The starting design is a nanobody of 126 residues, modelled against an AlpA family phage regulatory protein from Limnohabitans. The target sequence may represent just one domain of that protein.

Target: MKTNHQSAPALTPPPLTMKLLRLHGVEEKTGLKKSAIYAAMANKDDPFPAPVRIGARAVAWRLADVEAWIAGRTEARPQGGGK

Starting nanobody: QVQLVESGGGSVQAGGSLRLSCAASGNIFDVWNMGWFRQAPGKEREGVAALGVLLDFPYYADSVKGRFTVSLDNAKNTVYLQMNSLKPEDTALYYCAAGLSGSLVGILEPSKYDYWGQGTQVTVSA

Predicted complex (target, then binder):
Amino acid sequence: MKTNHQSAPALTPPPLTMKLLRLHGVEEKTGLKKSAIYAAMANKDDPFPAPVRIGARAVAWRLADVEAWIAGRTEARPQGGGK
Amino acid sequence: QVQLVESGGGSVQAGGSLRLSCAASGNIFDVWNMGWFRQAPGKEREGVAALGVLLDFPYYADSVKGRFTVSLDNAKNTVYLQMNSLKPEDTALYYCAAGLSGSLVGILEPSKYDYWGQGTQVTVSA
Repeated sequence: MKTNHQSAPALTPPPLTMKLLRLHGVEEKTGLKKSAIYAAMANKDDPFPAPVRIGARAVAWRLADVEAWIAGRTEARPQGGGK
Repeated sequence: QVQLVESGGGSVQAGGSLRLSCAASGNIFDVWNMGWFRQAPGKEREGVAALGVLLDFPYYADSVKGRFTVSLDNAKNTVYLQMNSLKPEDTALYYCAAGLSGSLVGILEPSKYDYWGQGTQVTVSA
């Protein structure tokens, strides 16, 4: 059987929802330190995402949730523009 | 399925200290948060302090920041509330509560908590 199959690999990165970050990874991704992250998780208006349990004493955050939170940051607007 | 027993209440003079304890038993693996609440006569129950158990991170009402400290002893499954510089307005029935939600939004709101102790009285005289 002769094939015209191309051998070039198709590299599809995994969906972002499949990756978990430990606290250090969340700090690097957000630029926030531990205490700021934990305080943000209790924010009523714009909460940082809740973690998931990954062990008896261990938690992690879904990368997609962290990135969605980052994308939702509102850019600053100068006062005095056409409101 | 979670049992909570408070102790350590009592009467003290203003400026004094007390330490409350809350021993947890039962299905405690499912607990994400532990909270301390209080209710004075004629007032609604209000959050005082809480702890994200797996995060080991405290949250406080503004009225008690700097005076109260919540902590956890995992070996004893016991949460403490250290109350310093007590004021007459701290007089209330104090409750321990356990929450099963992993969300921290509203961690000082009573509606977020699934199990409650019977309460321990704290009375602070002028």

Residues are numbered sequentially along each chain, with no antibody numbering scheme. All structures and outcomes here come from computation, and none has been measured.

The nanobody lies across a helix and the neighbouring strands of the target. From CDR1, F29 makes a backbone hydrogen bond to target R53, and W32 rests on target P51, V52, R53 and V59. From CDR2, L54 meets target R53, R57 and V59, while L55, F57 and Y59 line the helix that carries target S35, Y38, M41 and A42.

In CDR3, L104 also reaches that helix, V105 leans on target K44 and P47, and E109 forms a salt bridge with the same lysine. Framework residue N74 adds a hydrogen bond to target R57. Each mutant is built on the current lead, which at the outset is this design.

## Tryptophan at 29

Scoring of F29W against the target places it level with the current lead in predicted binding. The tryptophan keeps the backbone hydrogen bond to target R53 but gives up the phenylalanine's contact with target A56. A backbone bond can survive a change of side chain, which may explain the tolerance. F29 stays.

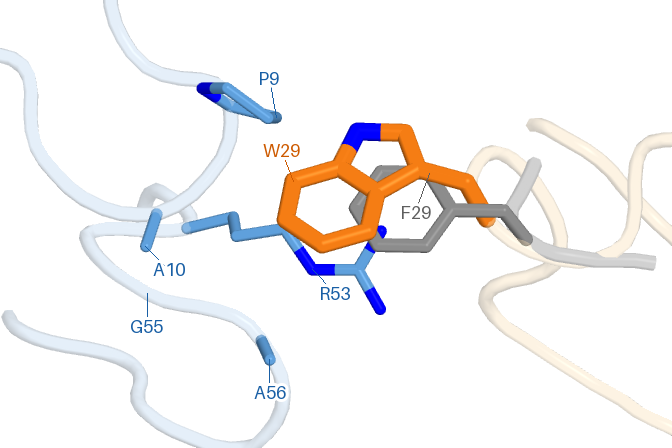
F29W near target R53 and A56, with the old side chain in gray, the new one in orange and target residues in blue. These views use one predicted model apiece and draw its polar contacts as dashes; the text follows the consensus of the predictions, so the two can differ.

## Methionine at 57

F57M leaves the nanobody a weaker predicted binder. In CDR2, the phenylalanine covers target S35 and Y38, whereas methionine reaches only Y38. Binder Y59 also loses target A42, although L55 picks up target W61. A flexible chain probably makes a poor substitute for a flat ring against this helix.

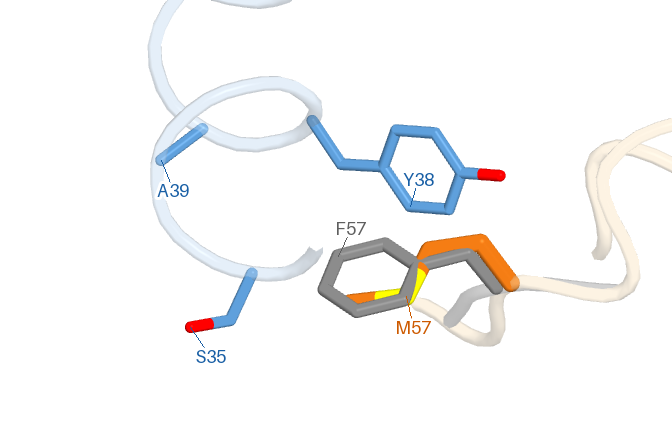
F57M with target S35, Y38 and A39.

## Histidine at 59

With Y59H, the modelled interaction is essentially undisturbed. The tyrosine hydrogen bonds to the backbone of target Y38 and rests on target A42. Histidine loses the bond and only grazes A42, which binder V105 now contacts. The hydrogen bond appears dispensable, but with no gain the lead keeps Y59.

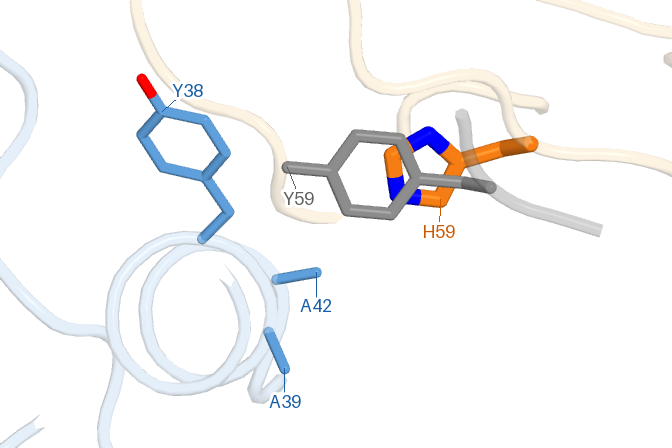
Y59H beside target Y38, A39 and A42.

## Phenylalanine at 103

In silico, S103F should lower affinity for the target. The CDR3 serine just brushes target A50, and phenylalanine finds no lasting contact. Elsewhere, binder N74 loses its hydrogen bond to target R57. The ring may nudge the loop or the overall pose while burying nothing in return.

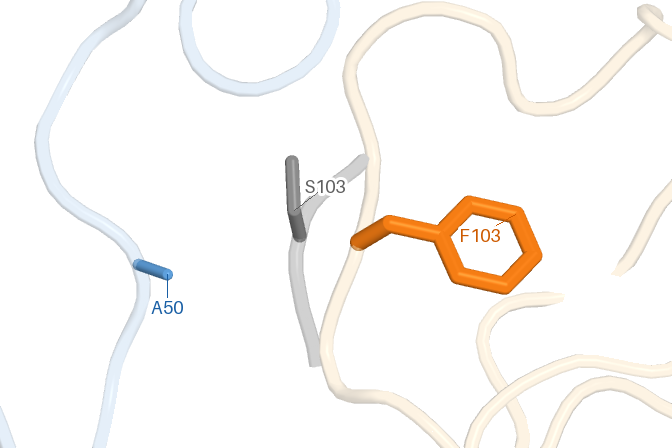
S103F and target A50.

## Glutamate at 59

Y59E scores below the current lead in predicted binding. Both of the tyrosine's contacts, with target Y38 and A42, disappear, and new ones from binder L55 to target W61 and binder V105 to target A42 do not compensate. Histidine also lost the hydrogen bond, so the likelier cost is trading a ring for an unpaired negative charge.

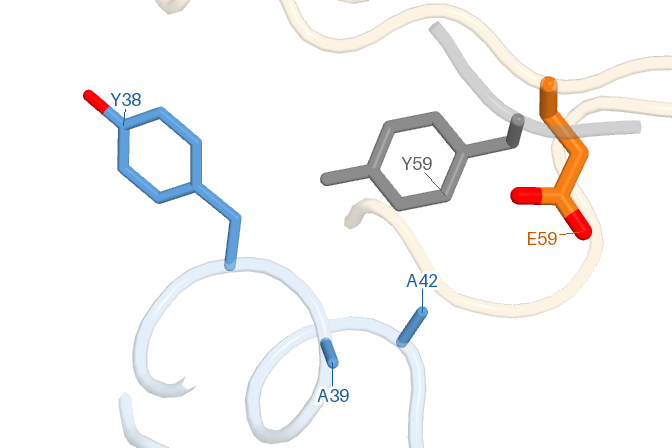
Y59E alongside target Y38, A39 and A42.

## Lysine at 103

S103K leaves the nanobody about as good a binder, by prediction. The serine's faint touch on target A50 goes, and lysine makes no stable contact. Unlike phenylalanine, this flexible, charged chain can presumably settle in solvent without disturbing anything. The lead retains S103.

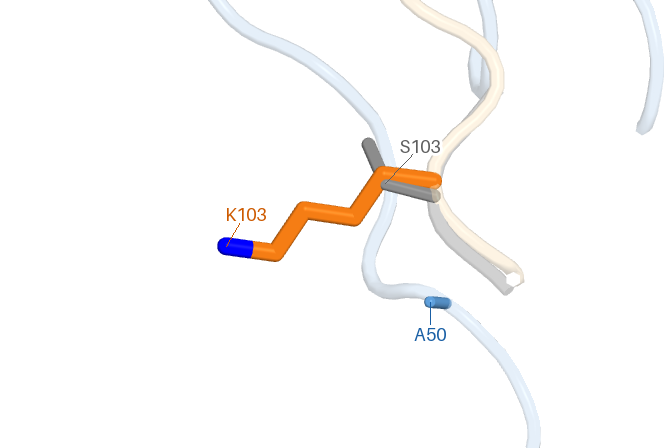
S103K and target A50.

## Aspartate at 57

Due to F57D, the predicted interaction is severely undermined. The phenylalanine sat against target S35 and Y38, but the mutant cannot be placed reliably on the target, so its contacts are unknown. A short, charged side chain would supply little of the ring's surface and be costly to bury.

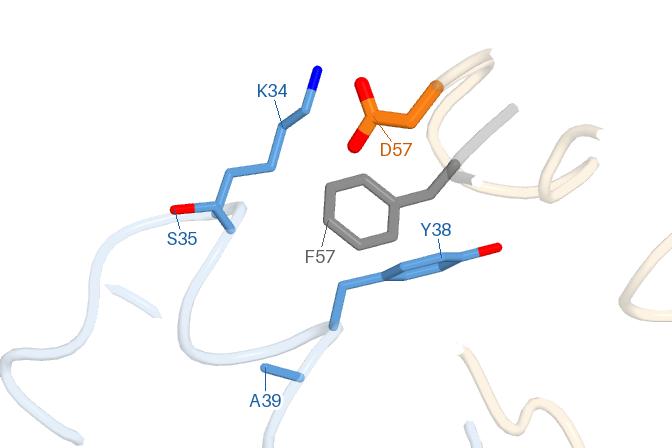
F57D with target K34, S35, Y38 and A39.

## Isoleucine at 57

F57I is expected to lower affinity for the target. Again no dependable binding arrangement emerges to compare with the ring's hold on target S35 and Y38. Isoleucine, like methionine, costs less than aspartate, which suggests that hydrophobic character helps but cannot replace the flat aromatic shape.

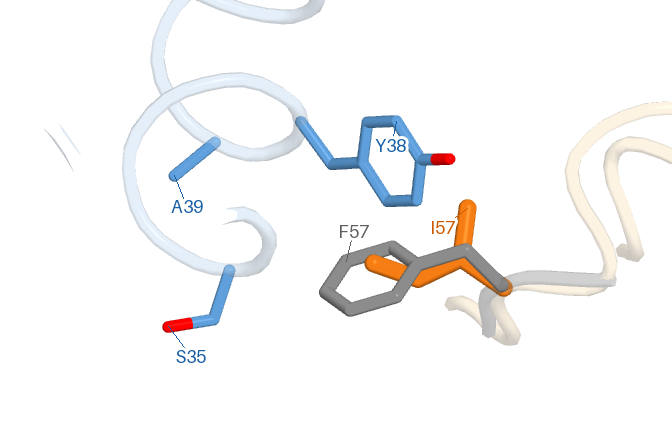
F57I with target S35, Y38 and A39.

## Asparagine at 57

Scoring puts F57N far below the current lead in predicted binding. The ring that met target S35 and Y38 is gone, and the mutant's position is uncertain. Asparagine is close to aspartate in size but neutral, so charge alone cannot explain these losses. Small polar side chains seem especially ill suited here, and F57 stays.

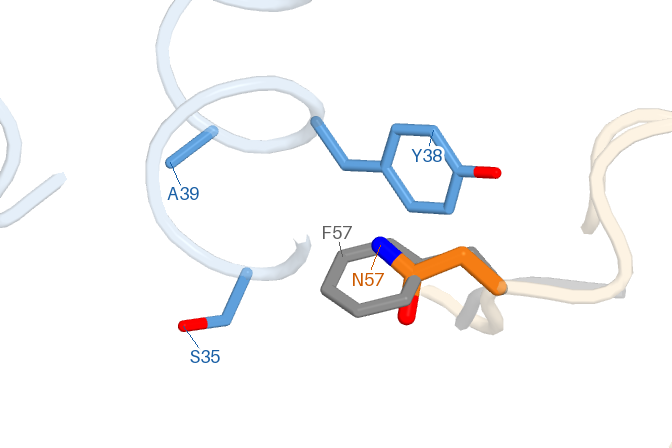
F57N with target S35, Y38 and A39.

## Glutamine at 109

E109Q leaves the nanobody an equally good binder in the model. Removing the charge from this CDR3 residue ends the salt bridge with target K44, while binder L55 gains a contact with target W61. Exposed salt bridges often contribute little because water competes for both partners, and that may apply here. The lead keeps E109.

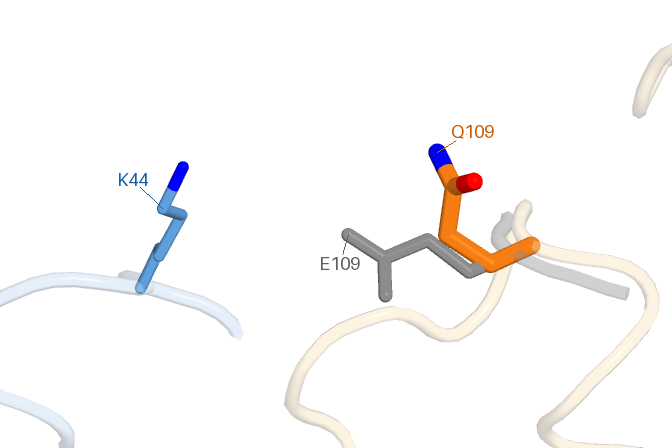
E109Q and target K44.

## Serine at 102

Due to G102S, the computed interaction is reinforced. Glycine and serine both merely skim target A50 and P51, so the contacts do not explain the gain. Serine restricts the backbone more than glycine and might steady CDR3. This mutant becomes the current lead.

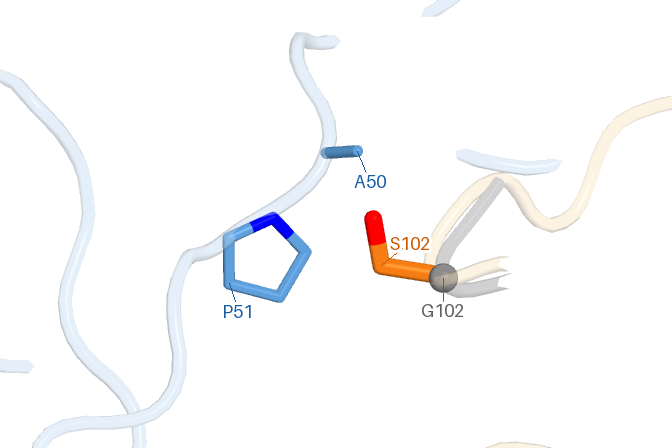
G102S next to target A50 and P51.

## Proline at 55

In silico, L55P should sharply lower affinity for the target. In the current lead, this CDR2 leucine nestles among target Y38, M41 and W61, while the proline mutant has no trustworthy placement. Proline shortens the hydrophobic reach and constrains the backbone, and either effect could spoil the fit.

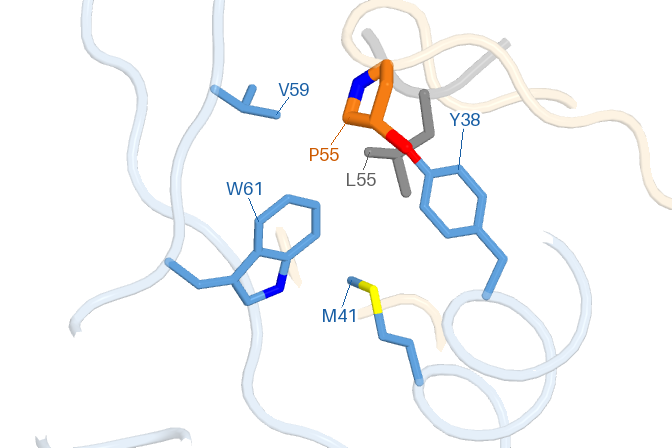
L55P with target Y38, M41, V59 and W61.

## Proline at 109

E109P lands far below the current lead in predicted binding. The glutamate has no persistent target contact in this lead, and neither does proline. The changes come earlier in the loop: binder L104 leaves target M41 and A42, and V105 shifts onto them from target P47. Since glutamine was tolerated, the likely cause is proline reshaping CDR3.

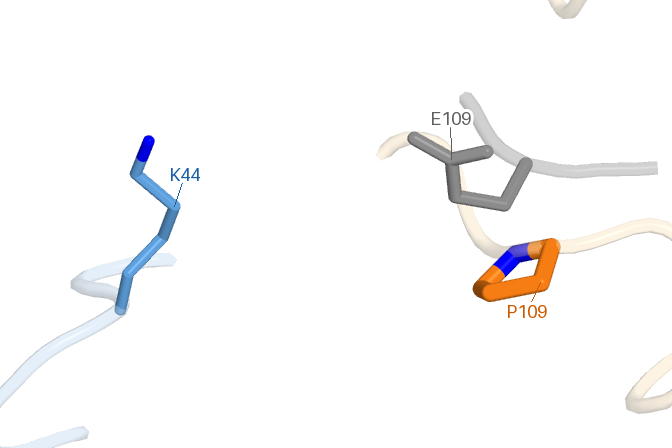
E109P and target K44.

## Tyrosine at 102

S102Y makes the nanobody a weaker binder in the prediction. Tyrosine presses on target A50, where serine only brushed A50 and P51. In CDR1, however, F29 loses target A56 and W32 loses target V59. The large ring may gain its own contact by prying other parts of the interface apart.

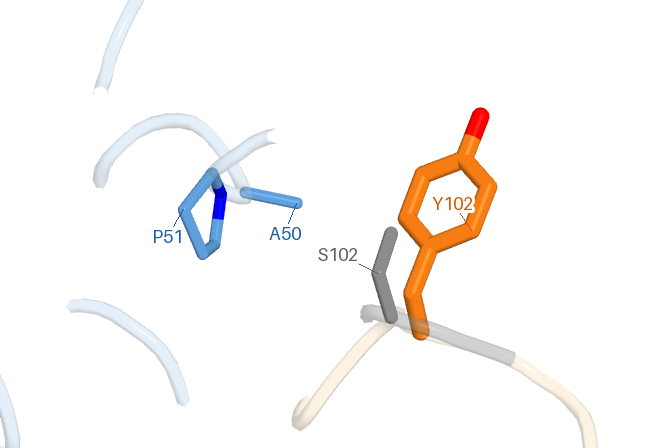
S102Y next to target A50 and P51.

## Tryptophan at 102

Due to S102W, the modelled interaction is badly undermined. Tryptophan also turns the serine's light touch into firm contact with target A50, and no losses elsewhere account for the drop. Together with tyrosine, it suggests that room is limited here, with the larger ring costing more. S102 stays.

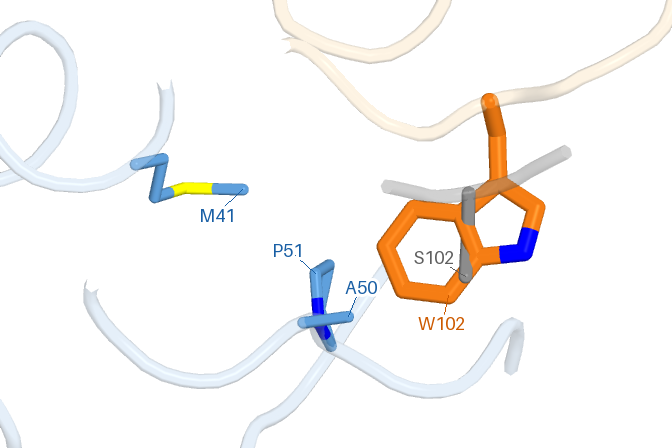
S102W with target M41, A50 and P51.

## Alanine at 104

In silico, L104A should raise affinity for the target. Alanine keeps the leucine's contacts with target M41 and A42, and binder S102 gains a hydrogen bond to the backbone of target P51. A methyl group seems sufficient against this part of the helix, and trimming the leucine may let CDR3 settle closer. The current lead now carries G102S+L104A.

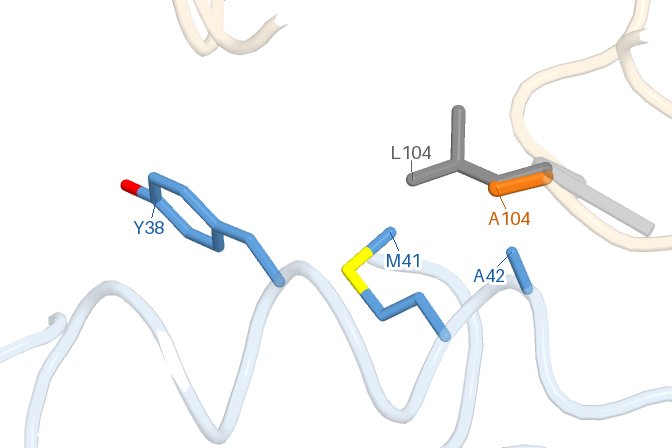
L104A beside target Y38, M41 and A42.

## Aspartate at 55

Scoring of L55D places it far below the current lead in predicted binding. The leucine lies against target Y38 and M41, and with aspartate no convincing complex emerges. A carboxylate is a poor match for that greasy patch. Aspartate and proline both remove the leucine's hydrophobic reach, which is probably what this position needs.

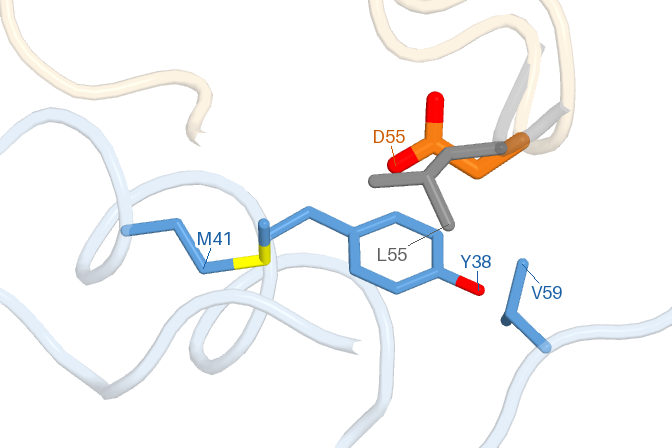
L55D, with the mutant laid onto the earlier design's pose, near target Y38, M41 and V59.

## Alanine at 52

G52A leaves the nanobody a stronger predicted binder. Neither residue at this CDR2 position holds a contact with the target. Elsewhere, binder V105 gains contact with target K44, and the hydrogen bond from binder S102 to target P51 disappears. The effect looks indirect, perhaps from a methyl group firming up the base of CDR2. The replacement is kept.

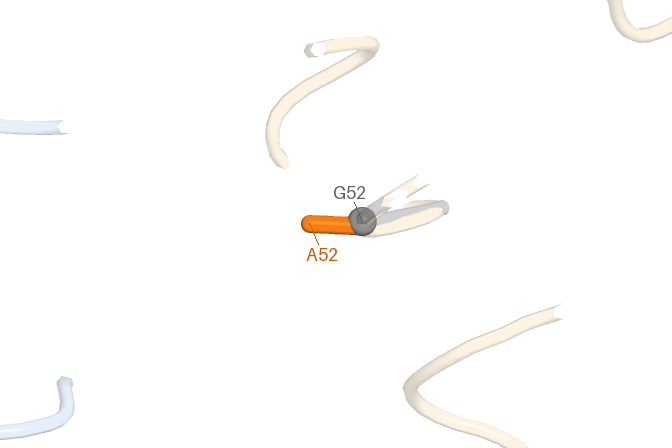
G52A, with no target residue close enough to be drawn.

## What this target wants

The best design overall is G52A+G102S+L104A. Its predicted binding is far better than that of the starting nanobody, and its interface is modelled with confidence.

Final nanobody: QVQLVESGGGSVQAGGSLRLSCAASGNIFDVWNMGWFRQAPGKEREGVAALAVLLDFPYYADSVKGRFTVSLDNAKNTVYLQMNSLKPEDTALYYCAAGLSSSAVGILEPSKYDYWGQGTQVTVSA

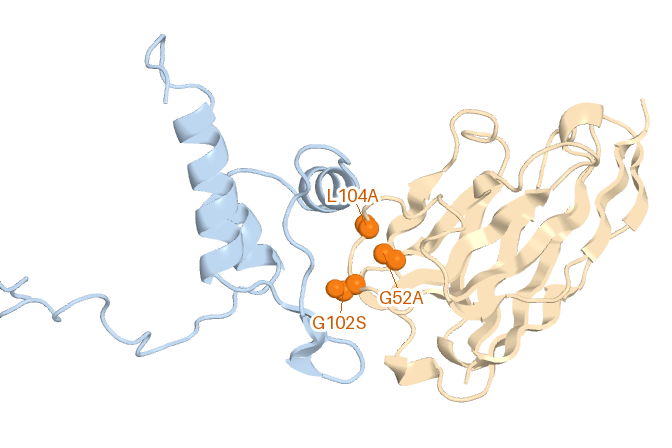
The final complex, with the target in pale blue, the binder in pale orange and the side chains that differ from the start as orange spheres.

The predictions favor a hydrophobic CDR2 against the target's helix. Binder position 57 does best with phenylalanine over target S35 and Y38, and position 55 with leucine against target Y38, M41 and V59. Binder position 59 accepts tyrosine or histidine near target A42. Binder W32, L54, N74 and V105 also carry the modelled interface, but they were never replaced, so their preferences are untested.

Around those anchors, the predictions favor small side chains: alanine at binder positions 52 and 104, and serine at 102. There is more latitude at 29, which takes tryptophan, at 103, which takes lysine, and at 109, where the salt bridge to target K44 appears optional.

They weigh against acidic residues at binder positions 55, 57 and 59, small polar or aliphatic substitutes for F57, large rings at 102 or 103, and proline at 55 or 109. On this target, predicted binding improves by preserving the hydrophobic anchors and making small adjustments to the loops around them.